Biochemist: The site on this bacterial GIY-YIG domain-containing protein mixes greasy aromatic rings with many acidic side chains. How does an 80-residue minibinder cover the rings while accommodating the charges?

The target sequence is: MSCYSCCSCECFETPRNFDVSVEAETRFTWRLRDFCHSNIGWYTDRTICDEDLLDDWISKDAFGVYVLWHKDDYCAAHEMFHLRALYVGKGKIGKRLLAHWKNKDFSEEMLVYWTFLELPNRQAKYCEQLLLDTYSVPLNKAETTGELLLCTHLSQFEVD

The starting binder is: LIKLYKELFKSGFDIKILYEAALEYVKESKDFEKTKRLILVFKNAVYHTEDEDSKEYVKELISVYYEKKGESVNLEPVFQ

Backbone model:
């Protein structure tokens, strides 16, 4: 679905560049959509610092690629929220999220969400680099040469 | 409960049975946060499927969730 008339985002889930590379270079089955929608959770001190709640969202053993998103707009015509990627990372996902929180990487007033996909290390390295080569992700300091904006749209249920 | 559902989806357990159990949990539970997370696990498991019945199960879980909260929701965006 496209929200061009309701959203100013020019990059609304533009999977072509990312997905074309994955299709041409690998036999991996995951695509951009998986990193935009899978395992969505609300990045708050309540969810990060409560071990029981965090473990329900993210298994302690979960390793893969995650994206942190800023919810920054709403499309009333489609009743969907626009989210812009802030950061792409890989590793032990729960541990990485806790580190971001401890480092105060985001303003307390930002509405931040995570998505992630569990991947073996080799796939995670490929995926992370491809994301950073394709998209301009503002909080990643190194290895980001991408020029496209990475955005996604999520339902009210997912962001509530 | 959340970890159990994740493991059962991985193993290919009968999704209709998982739906029926989840629906009962959604109807009885007063813990809206855990209920939301259970439904999200369900959604994540069926997100990429071509099976429309499975997607309808998720929409029904969400519908009951909002009914219990006394709120309304548009279900069309859920699988956009």
């Amino acid at each position: 679905m496209s929200c061009y008339s309701c959203c100013s985002c020019e990059c609304f889930e533009t999977p072509r560049n990312f997905d074309v590379s994955v299709e041409a270079e690998t036999r991996f089955t995951w695509r951009l959509r998986d990193f935009c929608h899978s395992n969505i959770g609300w990045y708050t001190d309540r969810t990060i610092c409560d071990e029981d709640l965090l473990d329900d969202w993210i298994s302690k053993d979960a390793f893969g690629v995650y994206v942190l998103w800023h919810k920054d707009d709403y499309c009333a015509a489609h009743e969907m929220f626009h989210l812009r990627a802030l950061y792409v990372g890989k590793g032990k996902i729960g541990k990485r999220l806790l580190a971001h929180w401890k480092n105060k990487d985001f303003s307390e007033e930002m509405l931040v969400y995570w998505t992630f996909l569990e991947l073996p290390n080799r796939q995670a390295k490929y995926c992370e680099q491809l994301l950073l080569d394709t998209y301009s992700v503002p909080l990643n300091k190194a290895e980001t040469t991408g020029e496209l904006l990475l955005c996604t749209h999520l339902s009210q249920f997912e962001v509530d | 409960l959340i970890k159990l559902y994740k493991e059962l989806f991985k193993s290919g357990f009968d999704i209709k049975i998982l739906y029926e159990a989840a629906l009962e949990y959604v109807k009885e539970s007063k813990d809206f946060e855990k209920t939301k997370r259970l439904i999200l696990v369900f959604k994540n498991a069926v997100y990429h499927t071509e099976d429309e019945d499975s997607k309808e199960y998720v929409k029904e879980l969400i519908s009951v969730y909002y009914e219990k909260k006394g709120e309304s929701v548009n279900l069309e965006p859920v699988f956009q």

Structural biologist: Every structure and outcome here is a model's prediction, plausible but unconfirmed by experiment.

Biochemist: The first trial gives the binder glutamate in place of Phe32, tyrosine in place of Val46 and glycine in place of Pro77. What happens?

Structural biologist: The combination is predicted to impair binding greatly, and no reliable pose emerges. Loop residue Pro77 originally rests against the target's Glu79, Met80 and Ser155, while Phe32 and Val46, in helix 3, make no lasting target contact. The binder's own fold may suffer, but no single mutation can be blamed.

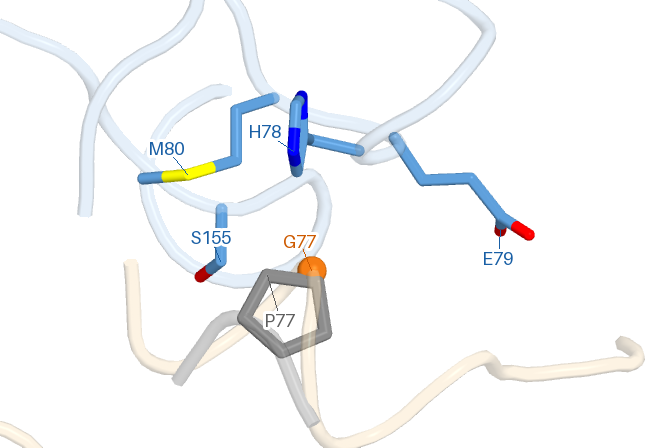
Glycine in place of Pro77, overlaid on the earlier pose near target His78, Glu79, Met80 and Ser155, with the old side chain gray, the new orange and the target blue. Dashes in these pictures mark polar contacts in a single prediction; some don't hold up in repeat predictions, and the text doesn't count them.

Biochemist: What about lysine in place of Ile39, alone?

Structural biologist: That is a far poorer predicted binder, with no dependable placement. Ile39, in helix 3, lies against the target's Phe157, and a charged side chain probably makes a poor cover for that ring.

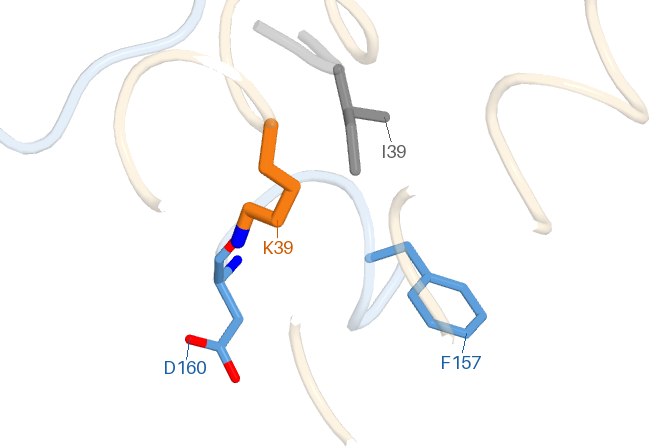
Lysine in place of Ile39, with target Phe157 and Asp160.

Biochemist: And leucine in place of Ile2, arginine in place of Lys36 and histidine in place of Lys43?

Structural biologist: Predicted binding is essentially unchanged, so the starting design remains the current lead. In helix 1, Leu2 keeps the contact with target Asp56 and adds Trp57. In helix 3, Arg36 still touches target Phe157 but loses lysine's backbone hydrogen bonds, and His43 touches target Glu158 without the former salt bridge. A new salt bridge from binder Arg37 to target Asp45 may compensate.

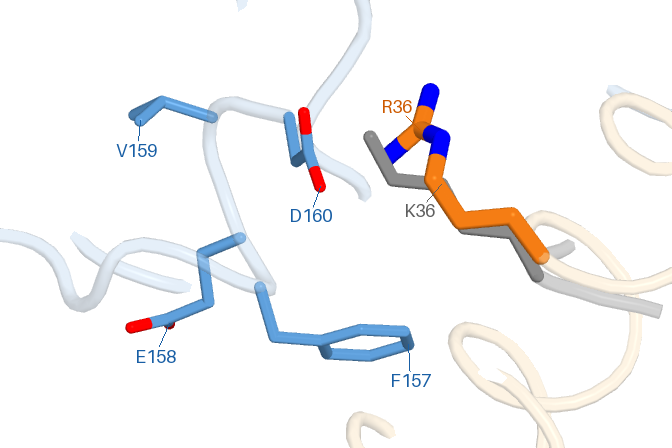
Arginine in place of Lys36, with target Phe157, Glu158 and Asp160.

Biochemist: How does histidine in place of Pro77 fare?

Structural biologist: It makes little difference to predicted binding and is not kept. Histidine retains target Met80, trading Glu79 and Ser155 for contact with His78 and a hydrogen bond to its backbone. Proline seems dispensable in this loop.

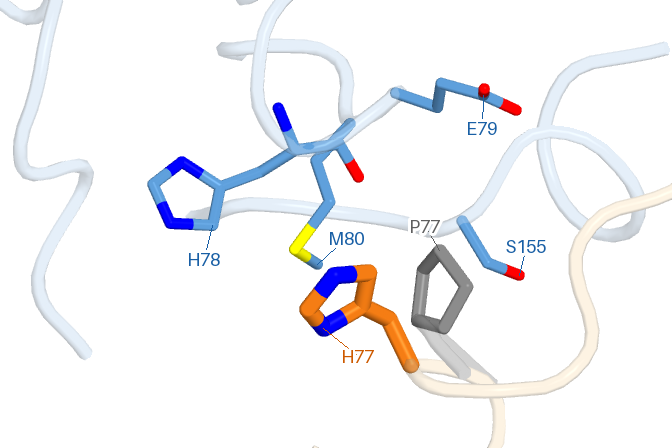
Histidine in place of Pro77, with target His78, Glu79, Met80 and Ser155.

Biochemist: Take phenylalanine in place of Leu40 and phenylalanine in place of Val78.

Structural biologist: Together they are predicted to impair binding severely, leaving the pose uncertain. Leu40, in helix 3, nestles among the target's Ile40, Trp57, Phe157 and Glu158, whereas loop residue Val78 only grazes Ser155. A rigid ring may crowd position 40, although either mutation could be responsible.

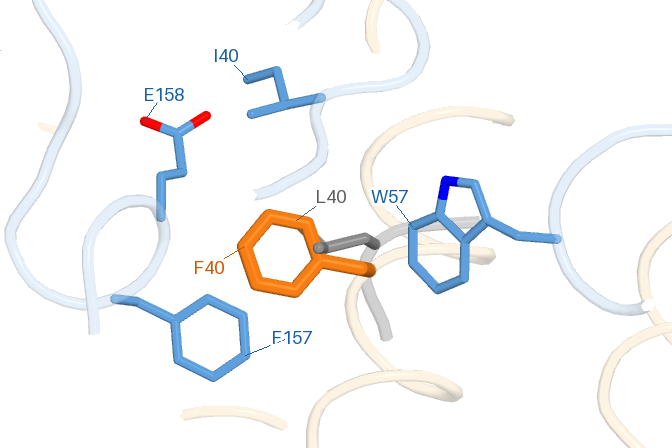
Phenylalanine in place of binder Leu40, with target Ile40, Trp57, Phe157 and Glu158.

Biochemist: What comes of aspartate in place of Glu33 and isoleucine in place of Asn44?

Structural biologist: This helix 3 pair makes a poorer predicted binder. Asp33 forms a salt bridge with target Arg46, which glutamate scarcely reached. Ile44, however, merely touches target Asn39, losing asparagine's hydrogen bonds to it and the contact with Ser38. Those losses may outweigh the gain.

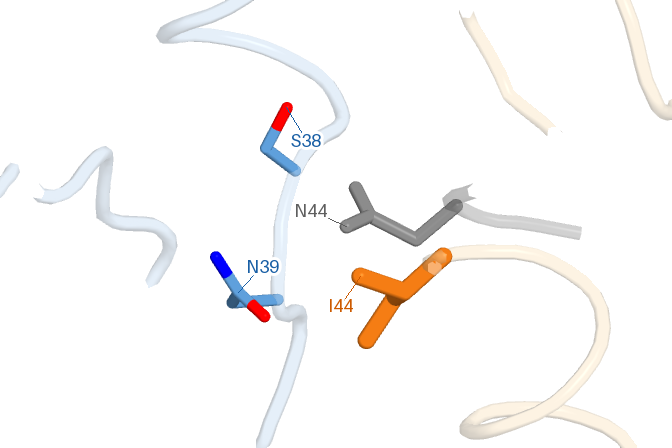
Isoleucine in place of Asn44, with target Ser38 and Asn39.

Biochemist: Now asparagine in place of Glu33, glutamate in place of Ile39 and alanine in place of Val78?

Structural biologist: They are predicted to impair binding sharply, and the model finds no convincing arrangement. Glu33 and Val78 had only glancing target contacts. I suspect Glu39, since it again puts charge beside target Phe157, but this trial doesn't isolate it.

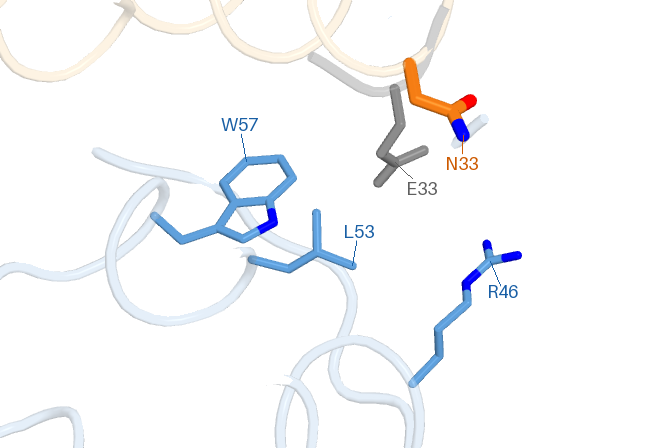
Asparagine in place of Glu33, overlaid on the earlier pose near target Arg46, Leu53 and Trp57.

Biochemist: What does aspartate in place of Asn44 do?

Structural biologist: It is predicted to improve binding, and this design becomes the current lead. Aspartate keeps the contact with target Ser38 and the hydrogen bond to Asn39's backbone, though not the one to its side chain. A carboxylate is a good acceptor for a backbone NH, which may explain the gain. Binder Lys36 and Leu40 also pick up target Trp42, while Leu40 leaves Trp57.

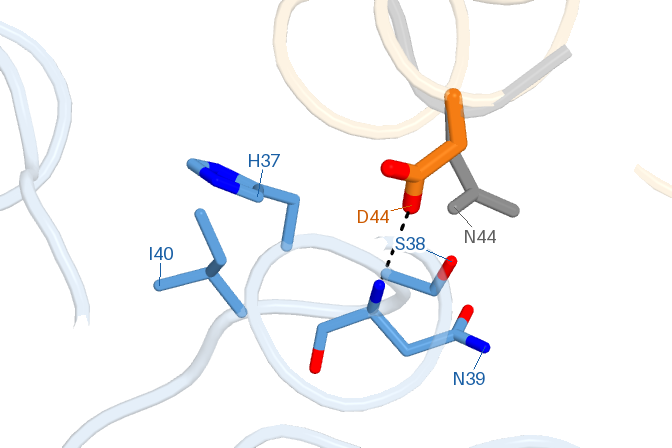
Aspartate in place of Asn44, with target His37, Ser38, Asn39 and Ile40.

Biochemist: On that background, what about alanine in place of Lys36 and valine in place of Tyr66?

Structural biologist: The result is a much poorer predicted binder, without a trustworthy pose. Lys36 and Tyr66, the latter in helix 4, both flank target Phe157. Lysine also hydrogen-bonds to the backbone of Phe157 and Asp160, and tyrosine to Asp160. Short nonpolar replacements cannot make those bonds and probably leave the ring exposed.

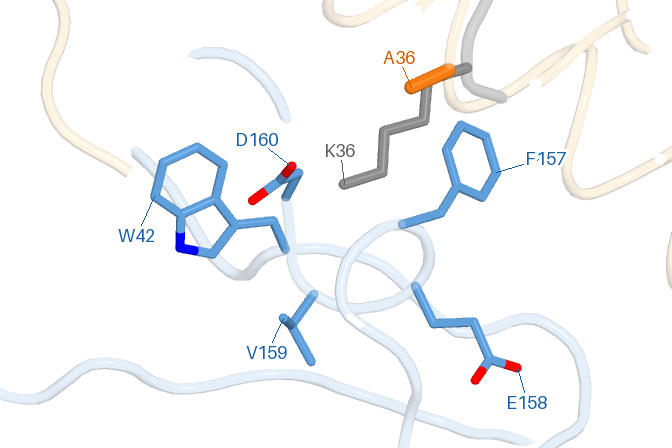
Alanine in place of Lys36, with target Trp42, Phe157 and Asp160.

Biochemist: And methionine in place of Leu40 with arginine in place of Ser72?

Structural biologist: Predicted binding stays about level, and neither is adopted. Met40 keeps target Phe157, exchanging Trp42 for Ile40 and Glu158, so a flexible hydrophobic chain appears to fit. In the loop, Ser72 just brushes target Gln156, and arginine finds no steady partner.

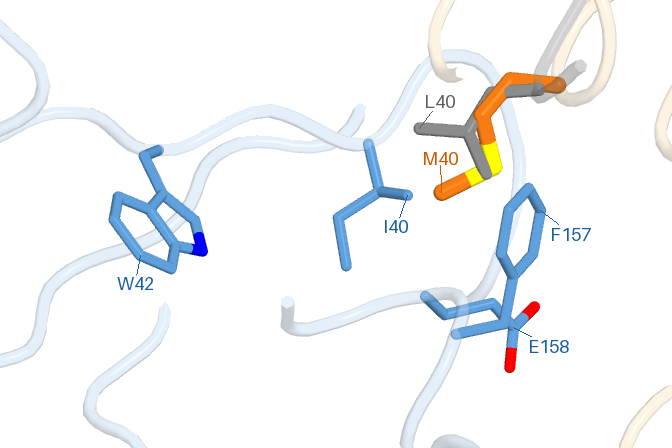
Methionine in place of binder Leu40, with target Ile40, Trp42, Phe157 and Glu158.

Biochemist: How about isoleucine in place of Leu40 and asparagine in place of His48?

Structural biologist: That gives a better predicted binder, and both mutations join the current lead. The binder's Ile40 keeps target Phe157 and swaps Trp42 for the target's own Ile40. Asn48, in the loop after helix 3, preserves histidine's hydrogen bond to target Asp34. Isoleucine's branching may fit more snugly, but the credit belongs to the pair.

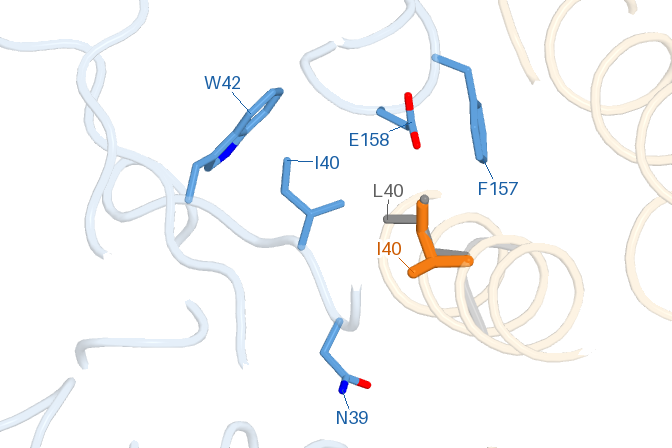
Isoleucine in place of binder Leu40, with target Asn39, Ile40, Trp42 and Phe157.

Biochemist: Consider threonine in place of Asp44, isoleucine in place of Tyr47 and leucine in place of Val78.

Structural biologist: This set is predicted to impair binding. Thr44 keeps aspartate's contacts but lacks its charge, and Leu78 stays peripheral. In helix 3, Tyr47 lies against target Arg33 and His37 and hydrogen-bonds to the arginine, whereas isoleucine reaches only His37. Losing either the tyrosine or the charge could account for the decline.

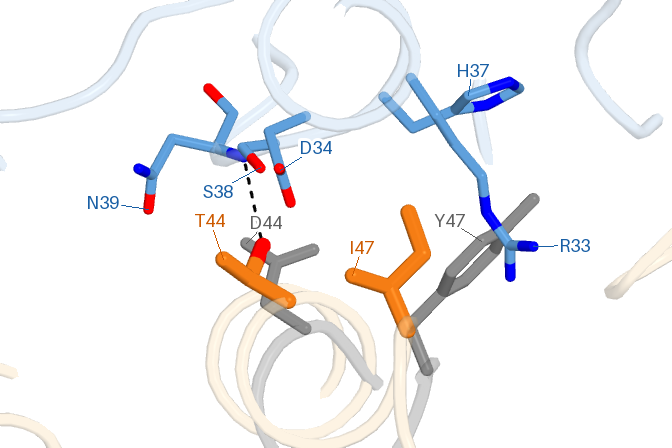
Threonine in place of Asp44 and isoleucine in place of Tyr47, with target Arg33, His37, Ser38 and Asn39.

Biochemist: What happens with valine in place of Ile2, leucine in place of Glu33 and glutamate in place of Asp53?

Structural biologist: The trio is predicted to improve binding and is carried into the current lead. Val2 touches target Trp57, as Ile2 does in the preceding design, and position 53, in helix 4, stays clear of the target. Glu33 sat near target Asp45, so leucine removes a likely repulsion while adding contact with Thr47. That is a plausible cause, though binder Lys6 also shifts its hydrogen bond from target Trp57 to Asn39, and Gln80 gains a backbone bond to target Met1.

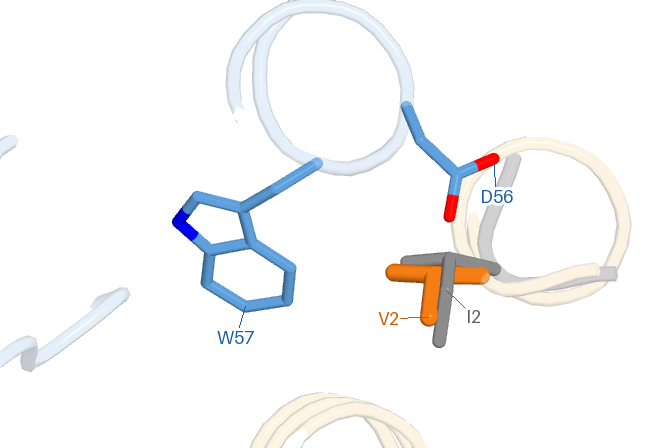
Valine in place of Ile2, with target Asp56 and Trp57.

Biochemist: And lysine in place of Arg37, phenylalanine in place of Ile39 and alanine in place of Lys43?

Structural biologist: A far poorer predicted binder results, with no well-defined pose. These helix 3 mutations disturb Arg37's contact with target Trp57, Ile39's with Phe157, and Lys43's links to His37 and Glu158. Alanine cannot supply lysine's hydrogen bonds or salt bridge, and phenylalanine may be too bulky, but their effects can't be separated.

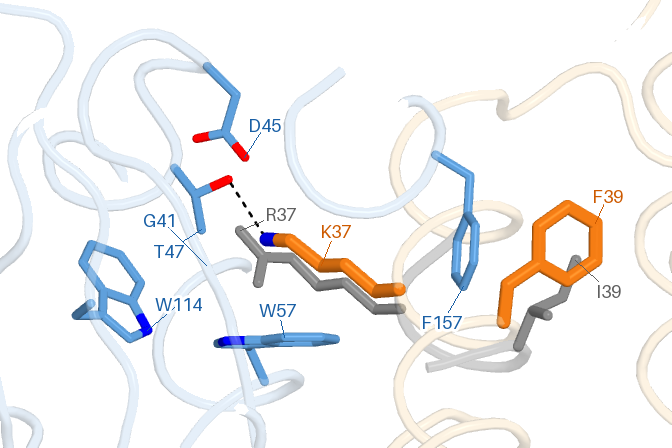
Lysine in place of Arg37 and phenylalanine in place of Ile39, with target Asp45, Trp57 and Phe157.

Biochemist: What about valine in place of Ile62?

Structural biologist: Binding is predicted to be impaired, so isoleucine stays. Both side chains reach target Phe157 from helix 4, but valine is a carbon smaller and presumably packs less fully. Binder Gln80 also loses its hold on target Met1.

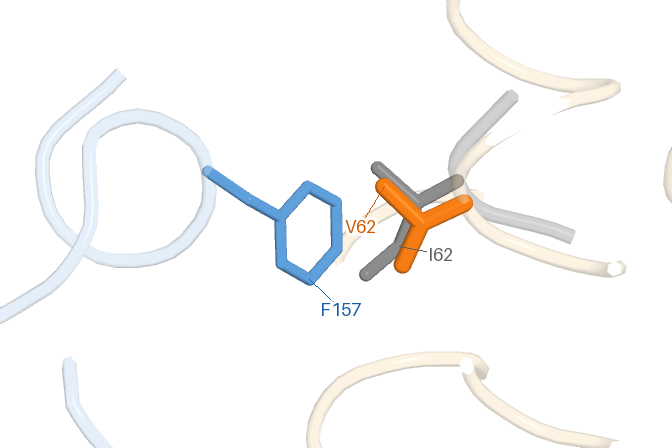
Valine in place of Ile62, with target Phe157.

Biochemist: And isoleucine in place of Val73?

Structural biologist: Predicted binding hardly moves, and the current lead stands. This loop valine only skims target Gln156, while isoleucine settles against Gln156 and Phe157. The loss of binder Gln80's backbone bond to target Met1 may offset that.

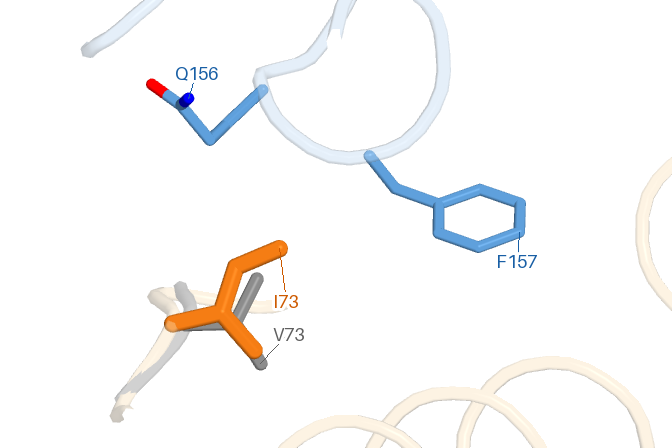
Isoleucine in place of Val73, with target Gln156 and Phe157.

Biochemist: Which design comes out best overall?

Structural biologist: The one carrying Val2, Leu33, Ile40, Asp44, Asn48 and Glu53. It is a far better predicted binder than the start, with a confidently modelled interface.

Its sequence is: LVKLYKELFKSGFDIKILYEAALEYVKESKDFLKTKRLIIVFKDAVYNTEDEESKEYVKELISVYYEKKGESVNLEPVFQ

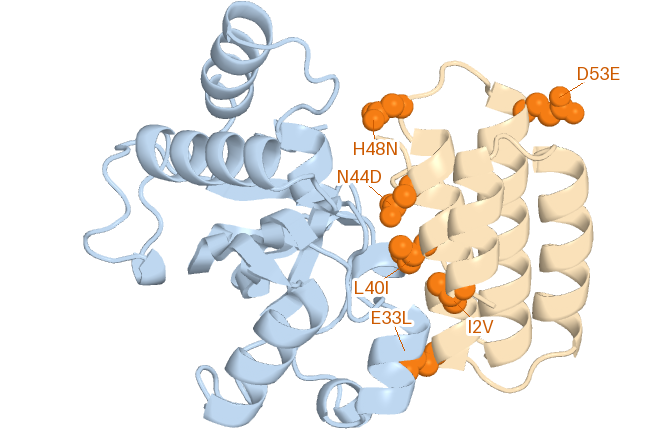
The final complex, with the target pale blue, the binder pale orange and side chains that differ from the start as orange spheres.

Biochemist: So what does this target want from a binder?

Structural biologist: The predictions favor enclosing target Phe157 with the binder's Ile39, Ile40, Ile62, Tyr65 and Tyr66, alongside Lys36, while Val2, Arg37 and Ile40 cover target Trp57. Around that core, they favor aspartate at binder position 44 for the backbone of target Asn39. The best design also has Tyr47 facing target Arg33, Asn48 facing Asp34, lysines 3 and 43 pairing with Asp55 and Glu158, and an uncharged leucine at 33.

The clearest things to avoid are lysine, and probably any charge, at binder position 39, and a smaller side chain at 62. Evidence from combined mutations also cautions against aromatic rings at 39 or 40, isoleucine at 44, and stripping the polar groups from 36, 43, 47 or 66.